# Editing a Nanobody Against a DinB Family Protein

The target was a DinB family protein from Bacillales, or possibly one domain of it. The nanobody's site lay mainly on helices, where hydrophobic and charged side chains were interspersed. All structures and outcomes here came from computer models of the interface, and none was measured.

Target sequence: MEKRPIQKENPNLFSGTDPNSSWQNSSKNTKQTNDSKKELLLDLLTICHNEASWFPPLSVVLDGLTVEQAMWCDHTDTNSIWQIVNHLVFWNTVWLHRFKENSIGDTDDKNEETFVIQDFSERAWKAALIRLDAIFSEWRDTLADCPESELHERIPFFDEEVFWWMAISNLCTHNVYHIGQIVLIRQKQGSWVKNSW

Starting nanobody: EVQLVESGGGLVQAGGSLRLSCAASGFSISSYITYWYRQAPGKEREWVAAIGVEGLTAYADSVKGRFTISRDNSKNTVYLQMNSLKPEDTAVYYCNVEHILKPRTNEEYWGQGTQVTVSS

Backbone model:
């Protein structure tokens, strides 16, 4: 099931832009775009946020949930959807802040504490959804506005050579990982609309 | 200095309408999630509505379908349109903001509130 068109990025392997010479692009001094990682990361954020792709975005997987459904756990060792939303808000916010500051900052954040719900009210659940939407929108705006060269800069304070595009790519795959968990939880609790994906 | 000023309250008969304003100064409302709360005498402050930075809205069940929150970034103001008012809507209404990048470190910025009184 394919949810988004692939229109221009995969030219036909048999098109006149054959890059090989068999496999060499001998006739083409065609310049590559300068924004290739930016475009990829924007697409990844967008399809996690609110646009159709090969999996449902957060806007779809979270739609229509009641507080009771958001708090539901099928087992004591599993996270609820609300816990996962808090976790996603936390890490997407931290990494956006780090990227905009070009710094890791000082943090003692423990991964397990990012799932905690401190306020169980309906207001808090709806606020979490609004925060999640806002942070994904801010990420997309930030990436759209940044030059490609920033994505290729080293992240300060790592011992190894790690670039911003790598961290953001990991953040994107982390988002997809948790979207999958949300769908599974909705299936288990009976709130997932079959045939929607 | 950061300020929020609520206005637009008043006395209205049941079934009537009012539009509340939350005007921000000292910061851009566009970077904040804005909430409306209300507090009736002797009751806890209760959330009413929220609007996110991209315009996503949420409402308490008691007002859904009757109240509409909106934002005008050019006027640095958030509005609460209240239709089909009921005596139960009588309260002081407050707006409050939360920064999207610092949700737990943001100081609560509250205005003085605006009184809404709905008579039968």
């Amino acid at each position: 099931m394919e949810k988004r068109p692939i229109q221009k990025e995969n030219p036909n392997l048999f098109s006149g832009t054959d890059p090989n010479s068999s496999w060499q692009n001998s006739s083409k001094n065609t310049k590559q775009t300068n924004d290739s990682k930016k475009e990829l990361l924007l697409d990844l954020l967008t399809i996690c946020h609110n646009e159709a792709s090969w999996f449902p975005p957060l806007s779809v997987v979270l739609d229509g949930l009641t507080v009771e459904q958001a708090m539901w756990c099928d087992h004591t060792d599993t996270n609820s959807i609300w816990q996962i939303v808090n976790h996603l808000v936390f890490w997407n916010t931290v990494w956006l802040h780090r990227f905009k500051e070009n710094s890791i900052g000082d943090t003692d954040d423990k991964n397990e504490e990012t799932f905690v719900i401190q306020d169980f009210s309906e207001r808090a659940w709806k606020a979490a959804l609004i925060r999640l939407d806002a942070i994904f929108s801010e990420w997309r705006d930030t990436l759209a506005d940044c030059p490609e060269s920033e994505l290729h800069e080293r992240i300060p304070f790592f011992d190894e050579e790690v670039f911003w595009w790598m961290a953001i790519s990991n953040l994107c795959t982390h988002n997809v990982y948790h979207i999958g968990q949300i769908v599974l939880i909705r299936q288990k609790q009976g709130s997932w609309v079959k045939n929607s994906w | 200095e950061v300020q929020l000023v609520e206005s637009g309250g008043g006395l209205v008969q049941a079934g009537g309408s009012l539009r509340l304003s939350c005007a921000a100064s000292g910061f851009s409302i566009s970077s904040y999630i804005t909430y409306w709360y209300r507090q009736a005498p002797g009751k806890e402050r209760e959330w009413v509505a929220a609007i996110g930075v991209e315009g996503l809205t949420a409402y308490a069940d008691s007002v859904k379908g009757r109240f509409t929150i909106s934002r005008d970034n050019s006027k640095n103001t958030v509005y609460l349109q209240m239709n089909s008012l009921k005596p139960e809507d009588t309260a002081v209404y407050y707006c409050n903001v939360e920064h999207i990048l610092k949700p737990r470190t943001n100081e609560e910025y509250w205005g003085q509130g605006t009184q809404v009184t709905v008579s039968s």

Numbering runs sequentially along each chain, without an antibody scheme. Initially, the binder's CDR1 rested on target Ala127, Ile130 and Arg131, while CDR2 ran from target Lys126 to Ser137. CDR3 reached target Leu96, Arg131 and Ala134, and the framework leaned on target Arg123 and Lys126. Each variant was built from the running best and compared with it.

## 1. p.Ser31Leu

The CDR1 edit p.Ser31Leu was predicted to improve binding. Serine had made no lasting contact, whereas leucine lay against target Glu138, probably because it could reach the glutamate's nonpolar stem. This variant became the running best.

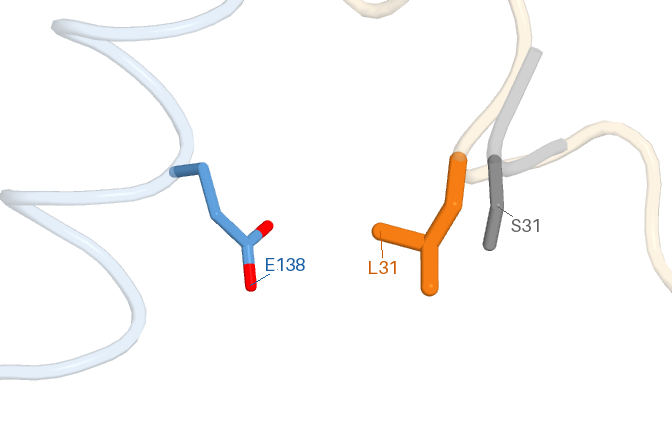
The p.Ser31Leu edit beside target Glu138, with the old side chain gray, the new one orange and the target residue blue. Only one of the repeated predictions is pictured each time, with dashes for its possible hydrogen bonds; the text follows the consensus of the predictions, so the two can differ.

## 2. p.Pro103Ile

With p.Pro103Ile in CDR3, the nanobody was predicted to bind far better. Proline had lacked a stable partner, but isoleucine settled against target Val89, Phe90 and Thr93, a largely nonpolar patch suited to a branched hydrocarbon. The backbones of binder His99 and Ile100 also gained hydrogen bonds to target Arg131, and binder Leu101 met target His97, suggesting a better-seated loop. The edit was kept.

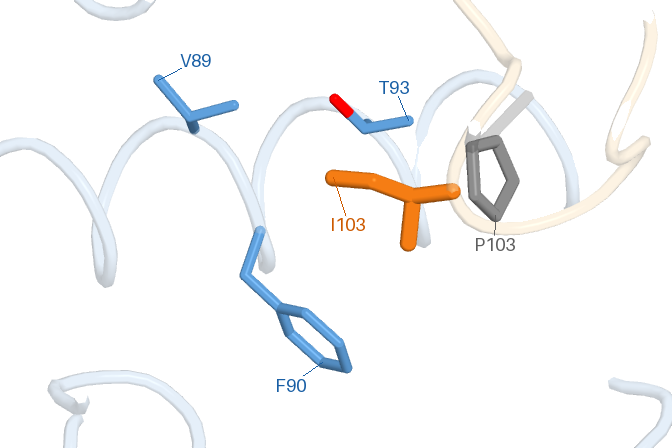
The p.Pro103Ile edit with target Val89, Phe90 and Thr93, the old binder overlaid on the new pose.

## 3. p.Leu56Ile and p.Lys102Gln

Combining p.Leu56Ile in CDR2 with p.Lys102Gln in CDR3 made predicted binding far worse. Binder position 56 kept target Asp133 but lost Ile130. Binder Gln102 formed a backbone hydrogen bond to target Arg131, which lysine had only grazed. Some packing appeared elsewhere, but binder Ile103 left target Val89, and binder Arg104 left target Val94 and His97. Neither edit could be blamed alone, and both were dropped.

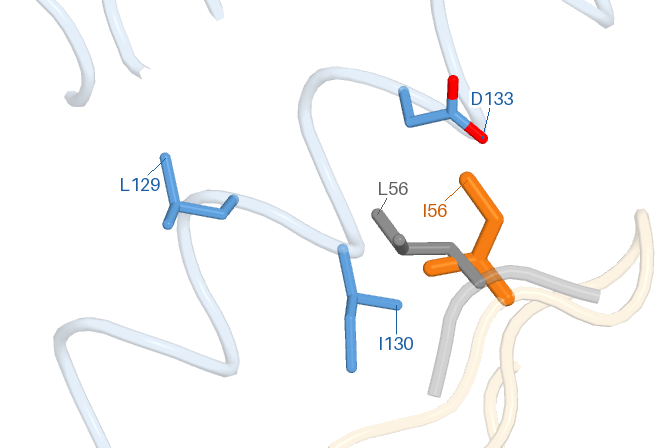
The p.Leu56Ile edit near target Leu129, Ile130 and Asp133.

## 4. p.Tyr59Ser

The CDR2 variant p.Tyr59Ser was predicted to bind worse and was set aside. A backbone hydrogen bond to target Lys126 faded to a marginal contact. Since serine has the same backbone atoms, the tyrosine ring may have helped position them.

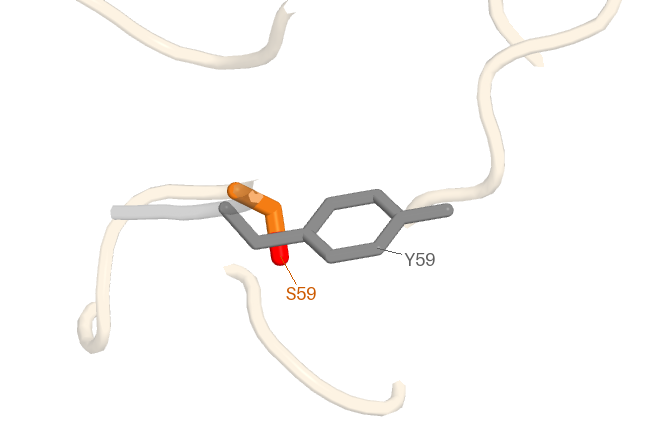
The p.Tyr59Ser edit, with no target residue near enough to draw.

## 5. p.Val53Thr and p.Glu54Ser

The neighboring CDR2 edits p.Val53Thr and p.Glu54Ser gave far better predicted binding. Threonine rested on target Ala134, as valine had. Binder Glu54 had touched target Ser137 while holding its negative charge near target Asp141, whereas serine hydrogen-bonded to target Asp133. Exchanging repulsion for a hydrogen bond plausibly helped, although the edits were not tested separately. Both entered the running best.

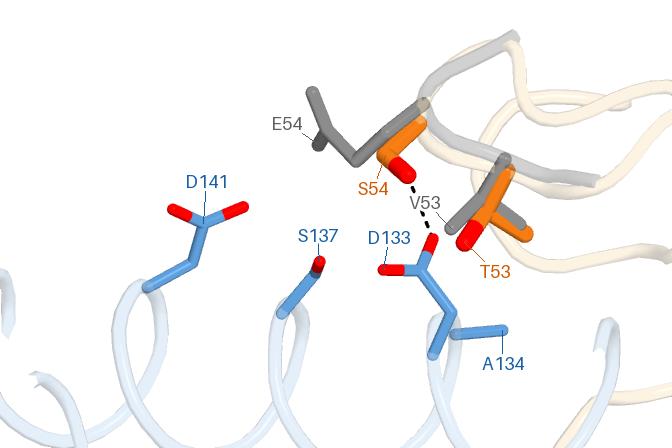
The p.Val53Thr and p.Glu54Ser edits with target Asp133, Ala134, Ser137 and Asp141.

## 6. p.Thr34Ala

Predicted binding was essentially unchanged by p.Thr34Ala in CDR1. Neither residue consistently touched the target, so there was apparently little to gain or lose. Threonine stayed.

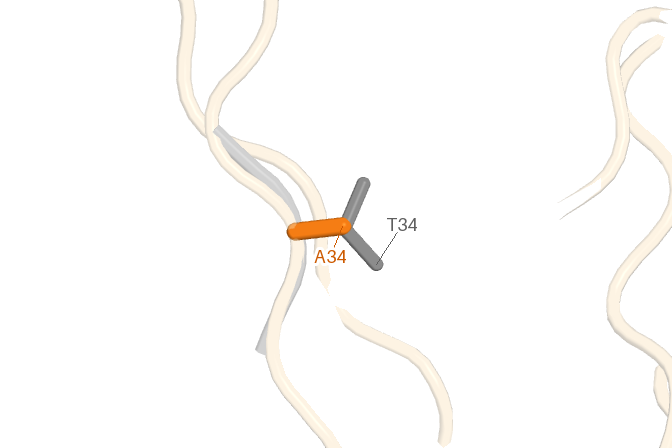
The p.Thr34Ala edit, with no target residue within drawing range.

## 7. p.Tyr35Ile and p.Ser54Tyr

A variant carrying p.Tyr35Ile in CDR1 and p.Ser54Tyr in CDR2 was predicted to bind much worse. Binder position 35 lost its hold on target Ala127. Binder Tyr54 traded serine's bond to target Asp133 for packing on target Ser137, Glu138 and Asp141, hydrogen-bonding to both acids, while binder Thr53 left target Ala134. The new contacts apparently failed to offset the losses, and neither edit was retained.

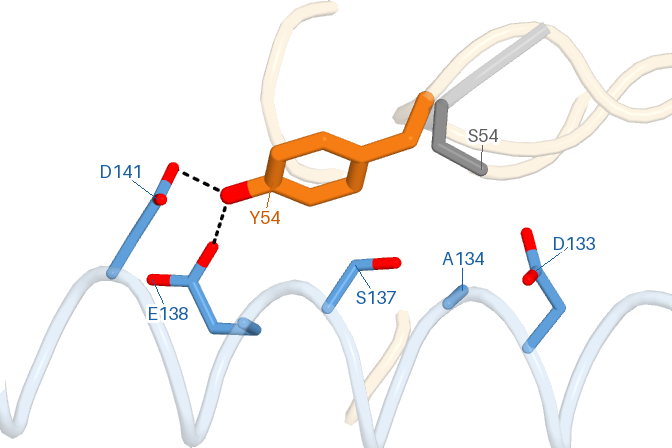
The p.Ser54Tyr edit among target Asp133, Ala134, Ser137, Glu138 and Asp141.

## 8. p.Leu31Gln

After p.Leu31Gln, the nanobody was predicted to bind about as well as before. Glutamine hydrogen-bonded to target Glu138 where leucine had packed, suggesting that reaching this residue mattered more than the kind of contact. The running best kept leucine.

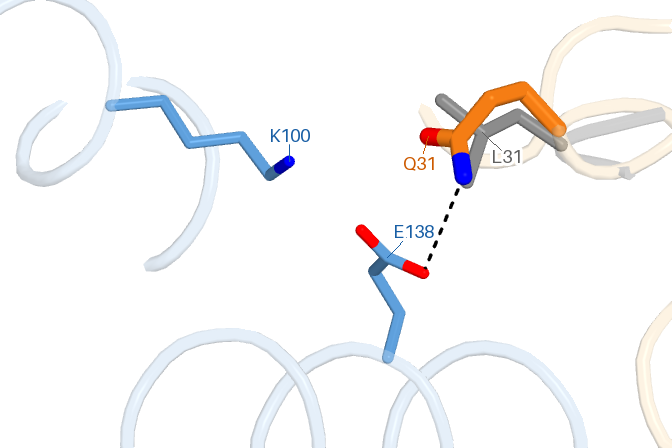
The p.Leu31Gln edit near target Lys100 and Glu138.

## 9. p.Ile100Lys

The CDR3 edit p.Ile100Lys made predicted binding far worse and was rejected. Isoleucine had packed against target Ile135 and Glu138, with its backbone bonded to target Arg131. Lysine could not be placed reliably, so a penalty for burying its charge was only a possible explanation.

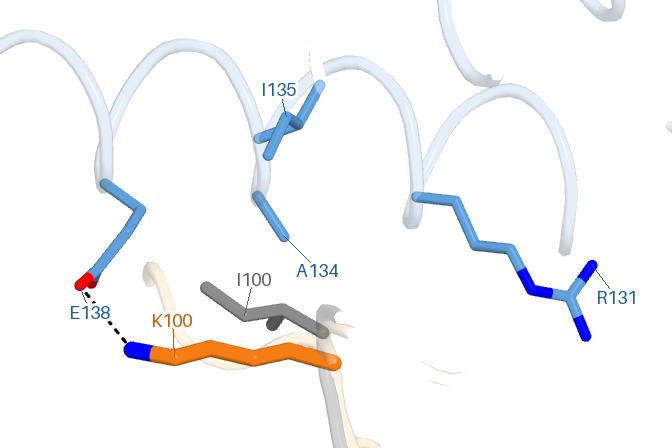
The p.Ile100Lys edit with target Arg131, Ala134, Ile135 and Glu138.

## 10. p.Glu98Arg and p.Arg104Lys

With p.Glu98Arg and p.Arg104Lys, both in CDR3, the nanobody was predicted to bind far worse. The charge reversal removed a salt bridge to target Arg131, and binder His99 lost its backbone bond to that residue. Binder Lys104 kept arginine's salt bridge to target Asp109 and added one to target Asp106. It also escaped the like charge of target Arg98, but no longer packed on target Val94 and His97. Contacts gained elsewhere did not rescue the pair, which was discarded.

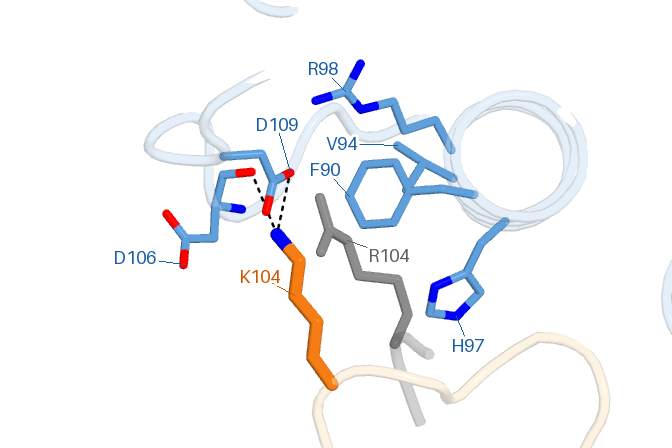
The p.Arg104Lys edit among target Val94, His97, Arg98, Asp106 and Asp109.

## 11. p.Tyr35Ile

On its own, p.Tyr35Ile gave far worse predicted binding and was not kept. The contact with target Ala127 vanished again, and binder Leu31 slipped off target Glu138. This edit could therefore have explained the outcome of variant 7, leaving the effect of p.Ser54Tyr unknown.

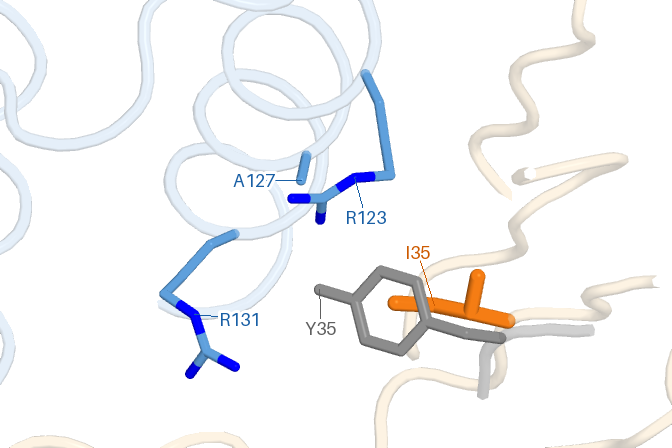
The p.Tyr35Ile edit facing target Arg123, Ala127 and Arg131.

## 12. p.Leu56Tyr

The p.Leu56Tyr variant was predicted to bind much worse, so leucine remained. Both side chains lay against target Ile130 and Asp133, and the contacts did not explain the difference.

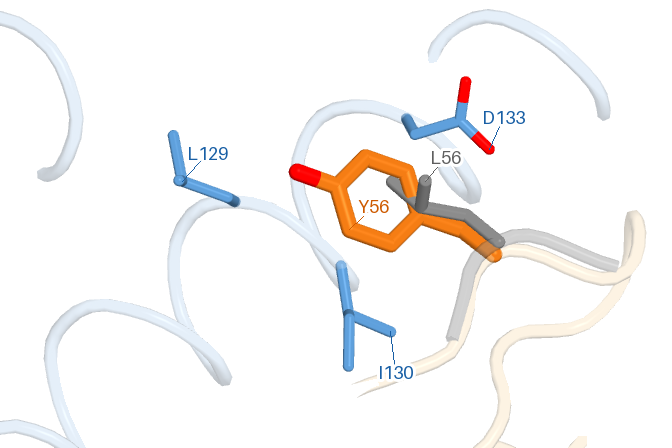
The p.Leu56Tyr edit beside target Leu129, Ile130 and Asp133.

## 13. p.Leu31Asn and p.Ala50Leu

Pairing p.Leu31Asn with the CDR2 edit p.Ala50Leu worsened predicted binding greatly. Asparagine lost leucine's contact with target Glu138. Binder Ala50 had only brushed target Ile130, while its larger replacement pressed on target Arg123. Despite some new packing elsewhere, binder Thr53, Leu56 and Tyr59 lost their respective contacts with target Ala134, Asp133 and Lys126. The added bulk may have displaced CDR2, but neither edit was isolated. Both were dropped.

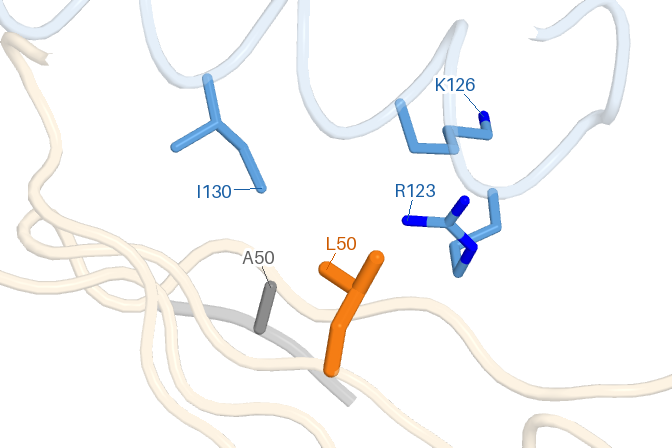
The p.Ala50Leu edit with target Arg123, Lys126 and Ile130.

## 14. p.Tyr35Met

With p.Tyr35Met, the nanobody was predicted to bind worse. Like isoleucine, methionine failed to hold target Ala127, although binder Asp61 gained a salt bridge to target Lys126. Tyrosine's long, rigid ring probably spanned this gap better than either replacement, and it was retained.

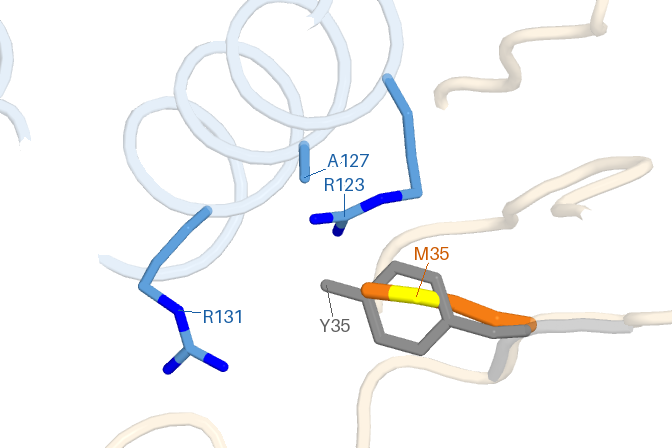
The p.Tyr35Met edit near target Arg123, Ala127 and Arg131.

## 15. p.Glu98Met

Predicted binding was far worse with p.Glu98Met. As in variant 10, target Arg131 lost both the salt bridge and its bond to binder His99, and other CDR3 contacts shifted. With neutral and positive replacements both losing these links, the negative charge seemed important for anchoring the loop. Glutamate stayed.

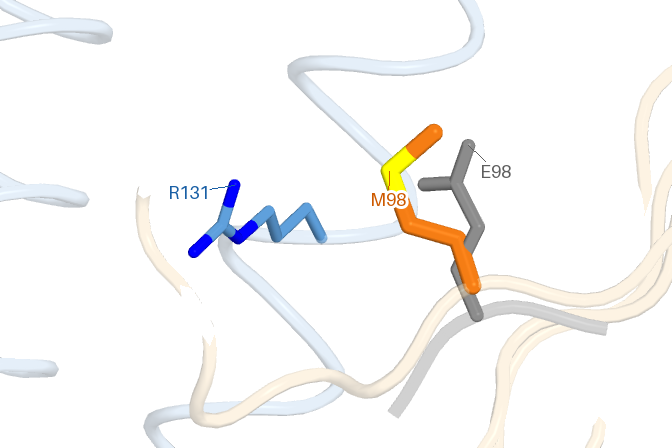
The p.Glu98Met edit opposite target Arg131.

## 16. p.Leu101Pro

The CDR3 variant p.Leu101Pro was predicted to bind far worse and was discarded. Leucine had rested on target Leu96 and His97, whereas proline's placement was uncertain. Its shorter reach or constrained backbone may have been responsible.

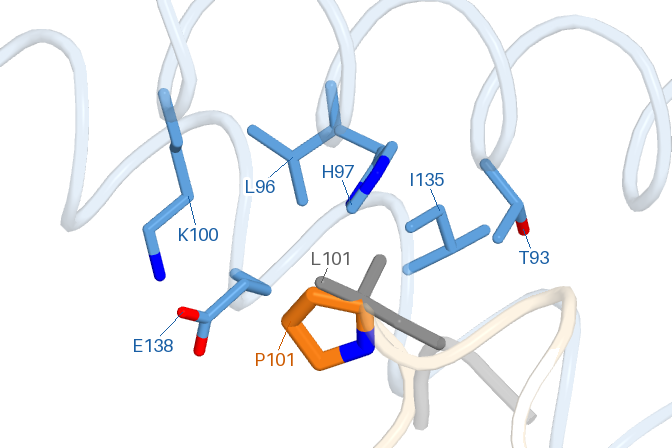
The p.Leu101Pro edit with target residues including Thr93, Leu96, His97 and Lys100.

## 17. p.Lys102Tyr

The edit p.Lys102Tyr led to worse predicted binding. Lysine had grazed target Arg131, and tyrosine merely skimmed target His97. Nearby binder residues gained some packing, but binder Arg104 came away from target Val94 and His97, as in variant 3. The cost may thus have been indirect, and lysine was kept.

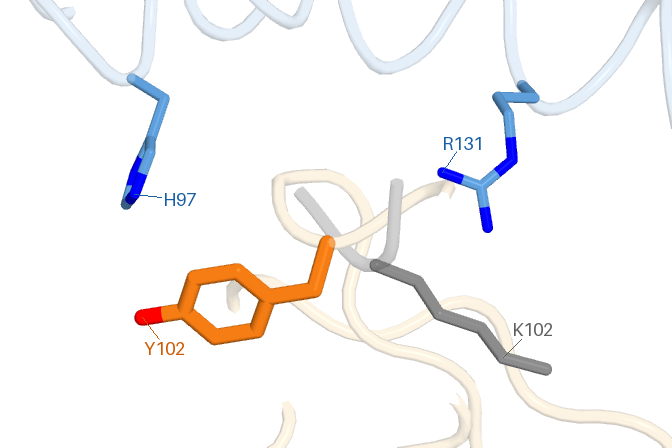
The p.Lys102Tyr edit with target His97 and Arg131.

## The final design

Variant 5 was the overall best, carrying p.Ser31Leu, p.Val53Thr, p.Glu54Ser and p.Pro103Ile. It was predicted to bind far better than the start, with a confidently modelled interface.

Final sequence: EVQLVESGGGLVQAGGSLRLSCAASGFSISLYITYWYRQAPGKEREWVAAIGTSGLTAYADSVKGRFTISRDNSKNTVYLQMNSLKPEDTAVYYCNVEHILKIRTNEEYWGQGTQVTVSS

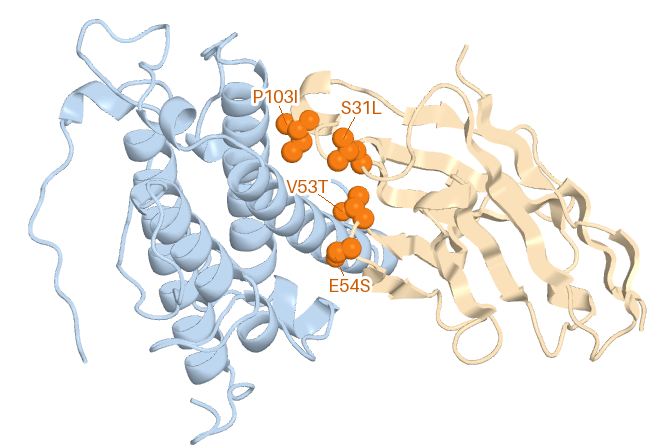
The final complex, with the target pale blue, the binder pale orange and side chains differing from the start as orange spheres.

## What this target wanted

In CDR3, the predictions favored an acid at binder position 98 to meet target Arg131, supported by backbone hydrogen bonds from the loop. They also favored aliphatic side chains at binder positions 100, 101 and 103, covering target Ile135, Leu96 and the patch around Phe90. Binder Lys102 and Arg104 were best left in place among the variants tried.

In CDR1 and CDR2, the predictions favored tyrosines at binder positions 35 and 59, leucine at 56, and a side chain at 31 able to reach target Glu138. Beside the acidic stretch from target Asp133 to Asp141, they preferred the small, neutral, polar pair of binder Thr53 and Ser54.

The predictions argued against lysine at binder position 100, proline at 101 or 103, and removing the charge at 98. More tentatively, since the evidence came from paired edits, they also disfavored an acid at binder position 54 and bulk at 50.